A tryptophan sits on one strand of this target, a DUF402 domain-containing protein from Branchiibius, in a site where aromatic side chains share the surface with many acidic ones. The binder is a helical miniprotein of 64 residues. None of these designs has been made or tested, so the structures and the effects on binding are all predictions.

Target sequence: MSVNPADFVVGTPVHLNFRKWDDREHWQSDGVLLGEDEYGVWLGFRAGCRHYRPGHSFTASPDHVIAIPRNEGWVGRLYDTPTDDGVRIYVDLSSTTTWTASDNGLVATLIDLDLDVIENGDGYCFIDDEDEFIEHQSLFGYPPEVIARVRADADALLEEVHAHRPPFDDDTTQNWLGTLRSL

Starting binder: MSEPAKKAKRLFKRYWTEPNRREKFAAAMERIGLPEKAEAILRLAEKKGGKLTARDVERIVFSR

Structure prediction before any mutation:
Amino acid sequence: MSVNPADFVVGTPVHLNFRKWDDREHWQSDGVLLGEDEYGVWLGFRAGCRHYRPGHSFTASPDHVIAIPRNEGWVGRLYDTPTDDGVRIYVDLSSTTTWTASDNGLVATLIDLDLDVIENGDGYCFIDDEDEFIEHQSLFGYPPEVIARVRADADALLEEVHAHRPPFDDDTTQNWLGTLRSL
Amino acid sequence: MSEPAKKAKRLFKRYWTEPNRREKFAAAMERIGLPEKAEAILRLAEKKGGKLTARDVERIVFSR
């Protein structure tokens, strides 16, 4: 059932399927495969793309690219034009990603684990949703090893994002956005 | 993901302790396209002593 994104062509539709710990639907969205590098699989999302879950939807404004590591539990969203609330880099802490085929492309499935690492357009970096992470530890019963891993990963990512170490450097963002915009 | 309710909660936390919080928060909510939600969030926060949950904000942002 698992597939390798490397077997698919650039432009293949990709459904990004976030779940919560209890396997209810979290945010769903649809983008395109851009390729792979040493940091993982890259997806592209154009301005106006719809994000949805049962009963709710919204549209994302600027074009952006998403890095999905092969063996790490996070997803990085990279913008060259800050969002309307001023975000340039948005990293979701998650499970590792599973890849499956769909009728028309690929599905990336992962569990949202609450913590986010954010860089604003002015360079300020922080971890968000710590209160939600604490609440969900009780609500969902996260295992201690998951709690410890998510916390450690968020702390490490904060440093990597702040320092703009690849893949969080501007050149990486611009190069993948160039790929998106050439399609 | 920087979805509308998370944006609103982050902006609320940013401005709640500011002297001109009502004006500043309303302006920020307008920038993200949710000007009509700002007063409801502030009224609930005042009722709860500033202790809004993620669920409180989500309910207001996605109402209607």
């Amino acid at each position: 059932m698992s597939v390798n994104p490397a077997d698919f062509v650039v432009g293949t539709p990709v459904h990004l399927n976030f779940r919560k710990w209890d396997d209810r639907e979290h945010w769903q969205s649809d983008g395109v495969l851009l390729g792979e590098d040493e940091y993982g699989v890259w997806l592209g999302f154009r301005a106006g793309c719809r994000h949805y879950r049962p009963g709710h939807s919204f549209t994302a404004s600027p074009d952006h690219v998403i890095a999905i590591p092969r063996n790490e539990g996070w997803v990085g969203r990279l913008y060259d034009t800050p969002t309307d609330d001023g975000v340039r880099i948005y990293v979701d802490l998650s499970s590792t990603t599973t890849w499956t085929a769909s009728d028309n492309g690929l599905v990336a499935t992962l569990i949202d684990l609450d913590l986010d690492v954010i860089e604003n357009g002015d360079g300020y970096c922080f971890i968000d949703d710590e209160d939600e992470f604490i609440e969900h530890q009780s609500l969902f019963g996260y295992p201690p090893e998951v709690i410890a891993r998510v916390r450690a990963d968020a702390d490490a990512l904060l440093e990597e994002v702040h320092a703009h170490r690849p893949p969080f450097d501007d050149d990486t963002t611009q190069n993948w956005l160039g790929t998106l915009r050439s399609l | 993901m920087s979805e509308p309710a998370k944006k609103a909660k982050r902006l609320f936390k940013r401005y709640w302790t500011e002297p001109n919080r009502r004006e500043k928060f309303a302006a920020a909510m307008e920038r993200i396209g949710l000007p009509e939600k700002a007063e409801a969030i502030l009224r609930l926060a005042e009722k709860k002593g500033g202790k809004l949950t993620a669920r409180d904000v989500e309910r207001i942002v996605f109402s209607r």

Each step makes one mutation in the baseline, the best design so far, and is compared with it.

What happens if Phe62, in the binder's fourth helix, changes to Asp? The mutation is predicted to diminish binding greatly. Phe62 rests against the target's Trp27 and His56, whereas Asp finds no lasting partner, and binder Met1 also loses its packing on target Trp27, His51 and Phe58. A short, charged side chain is probably a poor substitute for a broad ring here.

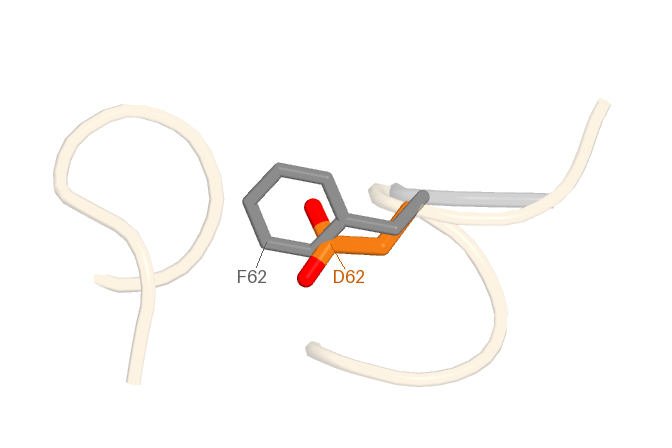
Phe62 to Asp, with the old binder overlaid on the new pose, the old side chain gray and the new one orange; target residues, blue in these close-ups, are too distant to appear here. Dashes in these pictures mark polar contacts in a single prediction; the text follows the consensus of the predictions, so the two can differ.

How about Glu3 to Asp, in the binder's opening loop? A large gain is predicted. Both residues lie against the target's Trp27 and Phe58, but Asp also makes a hydrogen bond to Trp27. The shorter side chain may place its carboxylate better for the indole NH, at least in this sequence. Asp3 joins the baseline.

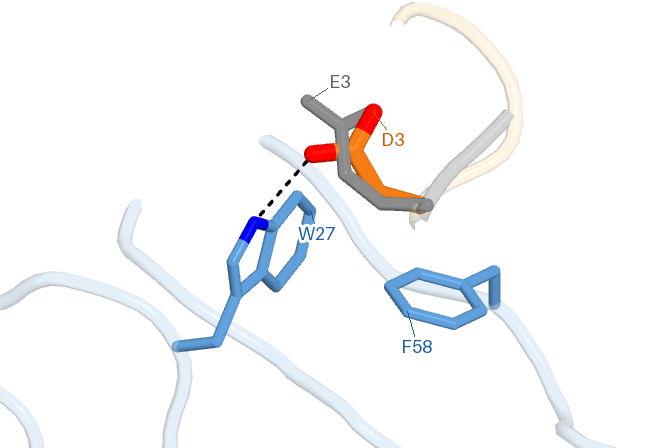
Glu3 to Asp, with target Trp27 and Phe58.

What does Pro4 to Lys do at the start of the binder's first helix? This design is predicted to bind much more weakly. Proline sits against target Phe58, while lysine makes no stable contact. Binder Met1 also loses its contacts with target Phe58 and Asp92, suggesting that the rigid proline helps position the opening loop.

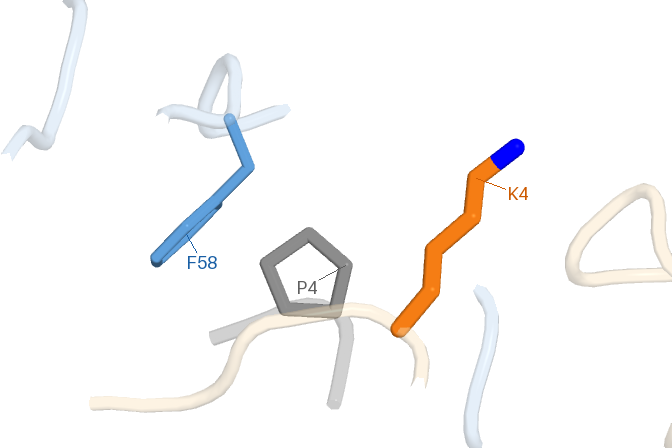
Pro4 to Lys, with target Phe58.

And Lys6 to Tyr, further along that helix? It is predicted to be strongly deleterious. Lys6 forms salt bridges with the target's Asp116, Asp129 and Glu132, and with Tyr the binder cannot be placed reliably. A bulky, neutral ring probably cannot satisfy this cluster of negative charges.

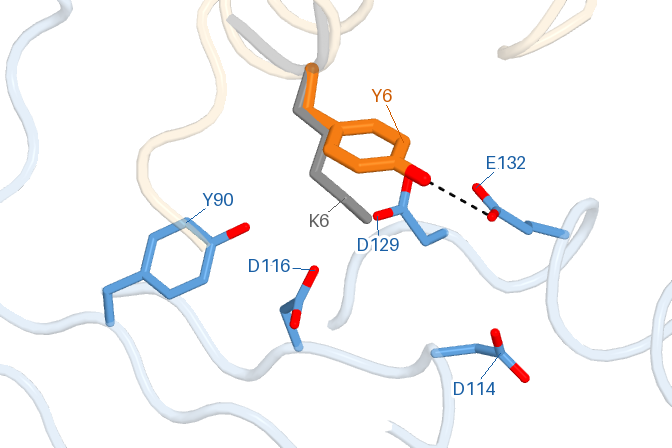
Lys6 to Tyr, with target residues including Asp116, Asp129 and Glu132.

What follows from Arg10 to Glu, a turn later in the same helix? A large loss is predicted. Arg10 pairs with the target's Asp85 and Asp128 and lies against Ile118 and Phe126. With Glu, the modelled binding arrangement is uncertain, plausibly because the new negative charge repels those aspartates.

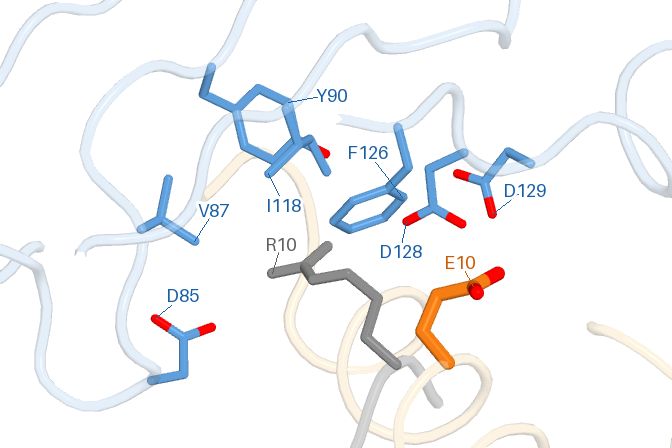
Arg10 to Glu, with target residues including Asp85, Ile118, Phe126 and Asp128.

How does the binder fare with Phe62 to His? The mutation is predicted to impair binding severely. Histidine keeps the contact with target His56 and adds a hydrogen bond to it, but no longer touches Trp27. The polar bond apparently cannot replace the packing of the larger, more hydrophobic ring.

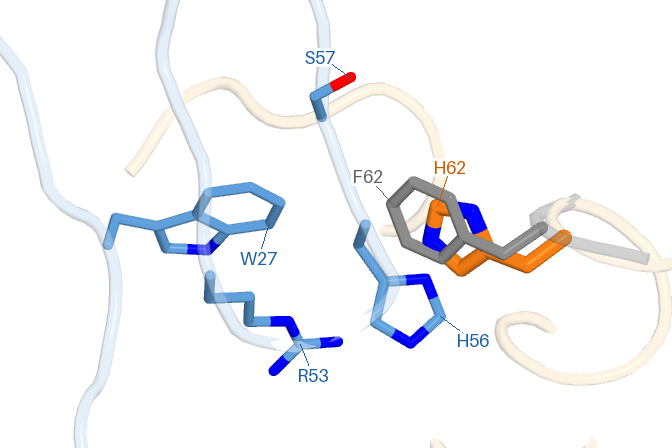
Phe62 to His, with target residues including Trp27 and His56.

What if binder Phe62 goes to Ala? Predicted binding falls sharply. The methyl group keeps neither of the ring's contacts, with target Trp27 and His56. Binder Asp3 gains a salt bridge to target Arg53 but loses its hydrogen bond to Trp27, and binder Glu58 parts from Arg53. Removing the ring seems to disturb its neighbors too.

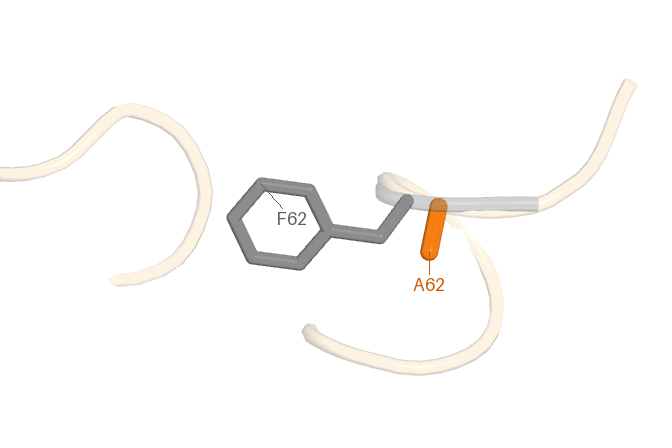
Phe62 to Ala, with the old binder overlaid on the new pose and no target residue near enough to draw.

What comes of Asp3 to Gly in the binder's loop? It is predicted to diminish binding. Without a side chain, the position loses its hydrogen bond to target Trp27 and only grazes that residue and Phe58. Lost packing, and perhaps a more flexible loop, could account for the result.

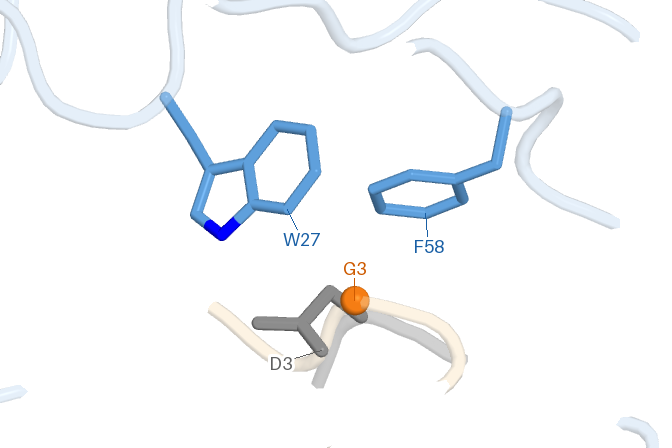
Asp3 to Gly, with target Trp27 and Phe58.

How does Ala54 to Leu, in the binder's fourth helix, compare? It is predicted to be neutral. Both residues touch target Glu132, and the Leu variant adds a hydrogen bond to it through the backbone. Extra hydrophobic bulk probably has little to offer an acidic partner, and the baseline keeps Ala54.

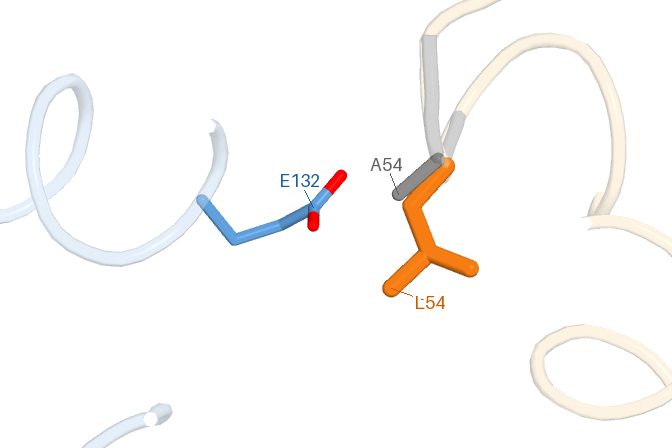
Ala54 to Leu, with target Glu132.

What is the effect of changing binder Arg10 to His? The design is predicted to bind far more weakly. Histidine makes hydrogen bonds to the target's Asp85 and Asn120 and still touches Phe126, but the salt bridges and the packing on Ile118 and Asp128 disappear. Short and mostly uncharged, it seems unable to do arginine's job.

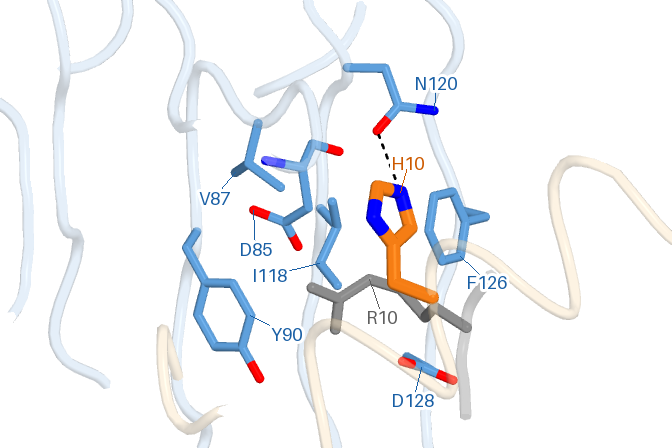
Arg10 to His, with target residues including Asp85, Asn120 and Phe126.

Where does Phe62 to Val leave the binder? The step brings a large predicted loss. Valine makes no persistent contact with the target, and binder Asp3 again loses its hydrogen bond to target Trp27. Being hydrophobic is apparently not enough without the reach and flat face of phenylalanine.

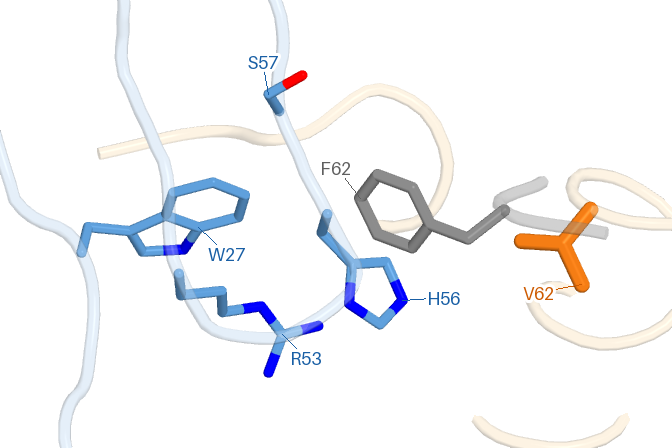
Phe62 to Val, with target residues including Trp27 and His56.

What about Ser2 to Asn, near the binder's N terminus? This mutation is predicted to improve binding. In the baseline, Ser2 simply leans on target Tyr90. Asn keeps that contact and forms a hydrogen bond to target Asp85, which serine made in the starting design but lacks alongside Asp3. The longer amide may reach the carboxylate more easily. The baseline now carries Asn2 and Asp3.

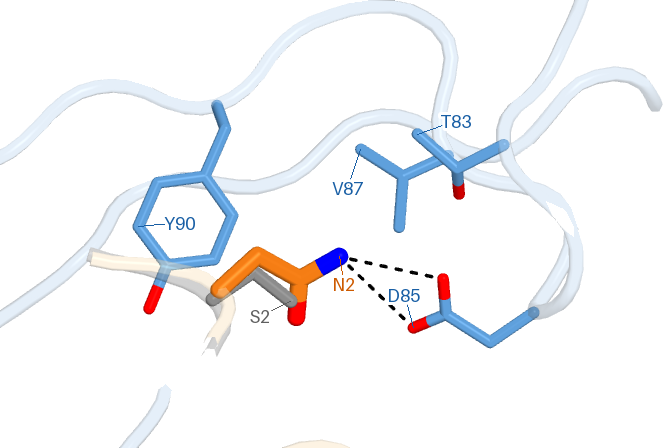
Ser2 to Asn, with target residues including Asp85 and Tyr90.

What does the binder make of Arg10 to Trp? It is predicted to be highly deleterious. Tryptophan spreads over the target's Val87, Tyr90, Ile118 and Phe126 and makes a hydrogen bond to Asp128, but arginine's salt bridges are gone. The binder also shifts, and its Asn2 and Asp3 lose their hydrogen bonds to target Asp85 and Trp27. Broader packing does not seem to repay the lost charge and altered fit.

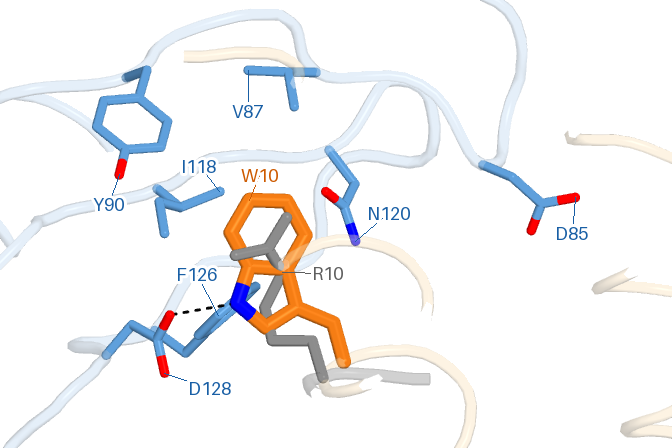
Arg10 to Trp, with target residues including Val87, Tyr90, Ile118, Phe126 and Asp128.

How does Ile32 to Val, in the binder's second helix, turn out? Predicted binding is about the same. Both side chains rest against Asp84 and Asp85 in a target loop, so isoleucine's extra carbon appears dispensable. Ile32 stays in the baseline.

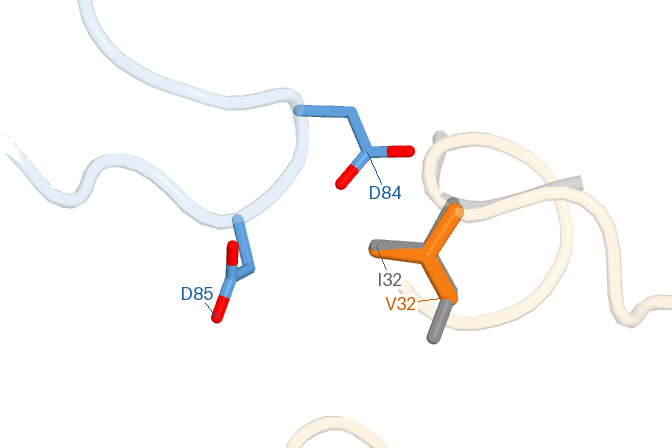
Ile32 to Val, with target Asp84 and Asp85.

And if binder Arg10 changes to Lys? The mutation is predicted to be neutral. Lysine keeps the salt bridge to target Asp85 and the packing against Ile118, Phe126 and Asp128, although it no longer forms a salt bridge with Asp128. A positive charge on a long, flexible chain thus seems to be what matters. The baseline retains Arg10.

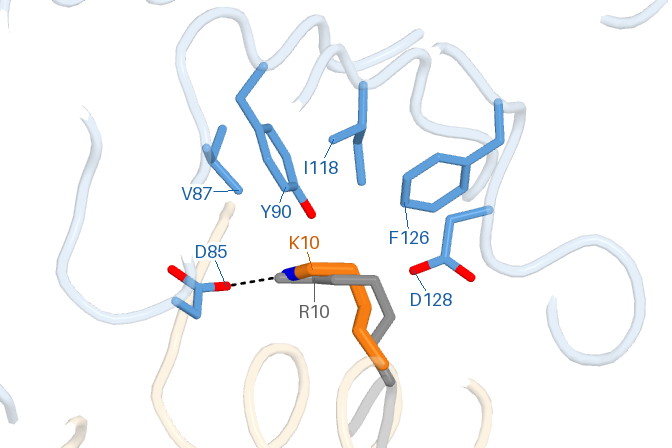
Arg10 to Lys, with target residues including Asp85, Ile118, Phe126 and Asp128.

What happens when binder Asp3 goes back to Glu, now beside Asn2? Little change is predicted. Glu still lies against the target's Trp27 and Phe58 but gives up the hydrogen bond to Trp27. The contacts do not explain why this costs so little when the opposite mutation brought a large predicted gain. The preference may depend on position 2, and the hydrogen bond appears not to be essential. Asp3 remains in the baseline.

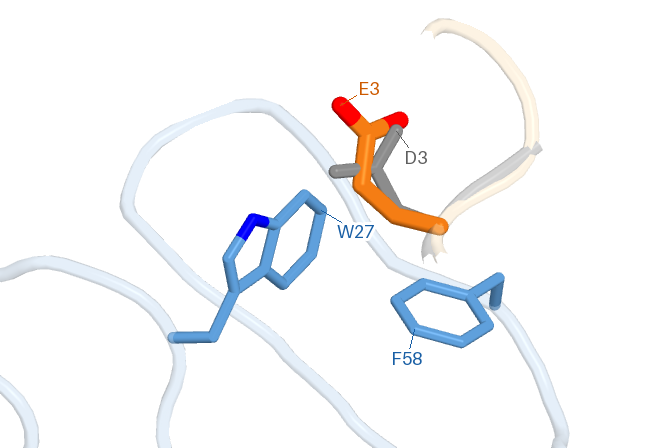
Asp3 to Glu, with target Trp27 and Phe58.

What results from binder Arg10 to Tyr? It is predicted to impair binding greatly. Tyrosine touches target Phe126 and makes a hydrogen bond to Asn120, but abandons Asp85, Ile118 and Asp128. As with His and Trp, a ring seems unable to stand in for a long, positively charged side chain.

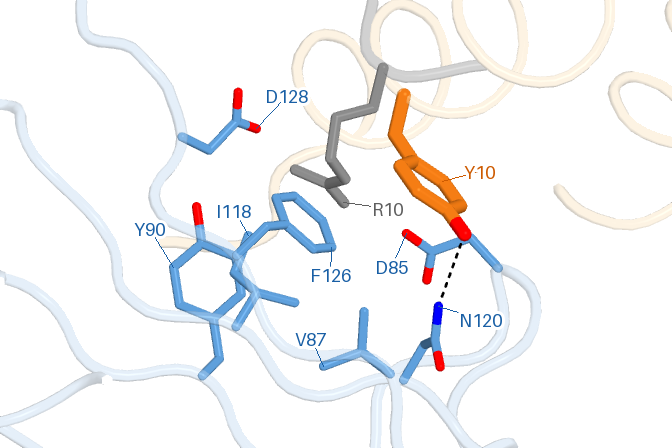
Arg10 to Tyr, with target residues including Asp85, Asn120, Phe126 and Asp128.

How does Lys7 to Thr, in the binder's first helix, play out? The variant is predicted to bind more weakly. Lys7 forms a salt bridge with target Asp84 and lies against Asp85. Threonine stays against Asp85 and adds a hydrogen bond to it, but loses Asp84, suggesting that this acidic loop prefers a charged partner. Lys7 is kept.

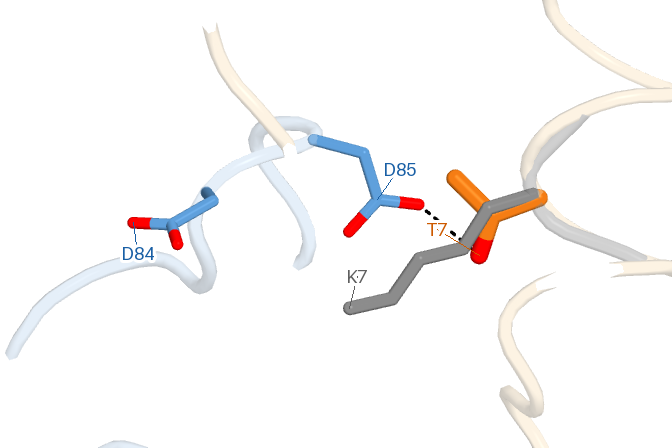
Lys7 to Thr, with target Asp84 and Asp85.

The best design overall carries Ser2 to Asn and Glu3 to Asp. It is predicted to bind much more tightly than the starting binder, and its interface is modelled with confidence.

Final binder: MNDPAKKAKRLFKRYWTEPNRREKFAAAMERIGLPEKAEAILRLAEKKGGKLTARDVERIVFSR

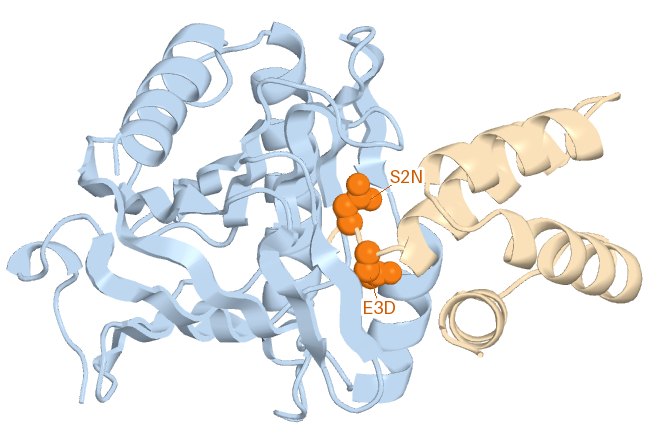
The final complex, with the target pale blue, the binder pale orange and the changed side chains, Asn2 and Asp3, as orange spheres.

At the target's aromatic patch of Trp27, His56 and Phe58, the predictions favor close packing. They call for Phe at binder position 62, where smaller or more polar residues all bring large losses, and for Pro over Lys at position 4. Position 3 suits Asp, or Glu when Asn2 is present, better than Gly, while Asn2 reaches target Asp85. Binder Met1 also contacts this patch, though it is never varied.

Across the acidic surface, the predictions favor long, positive side chains on the binder's first helix: Lys6 toward target Asp129 and Glu132, Lys7 toward Asp84, and Arg or Lys at position 10 toward Asp85, with its chain lying on Ile118 and Phe126. Binder positions 32 and 54 tolerate the hydrophobic substitutions tried. The changes to avoid are reversing or removing those positive charges and shrinking Phe62, even when the replacement offers a new hydrogen bond.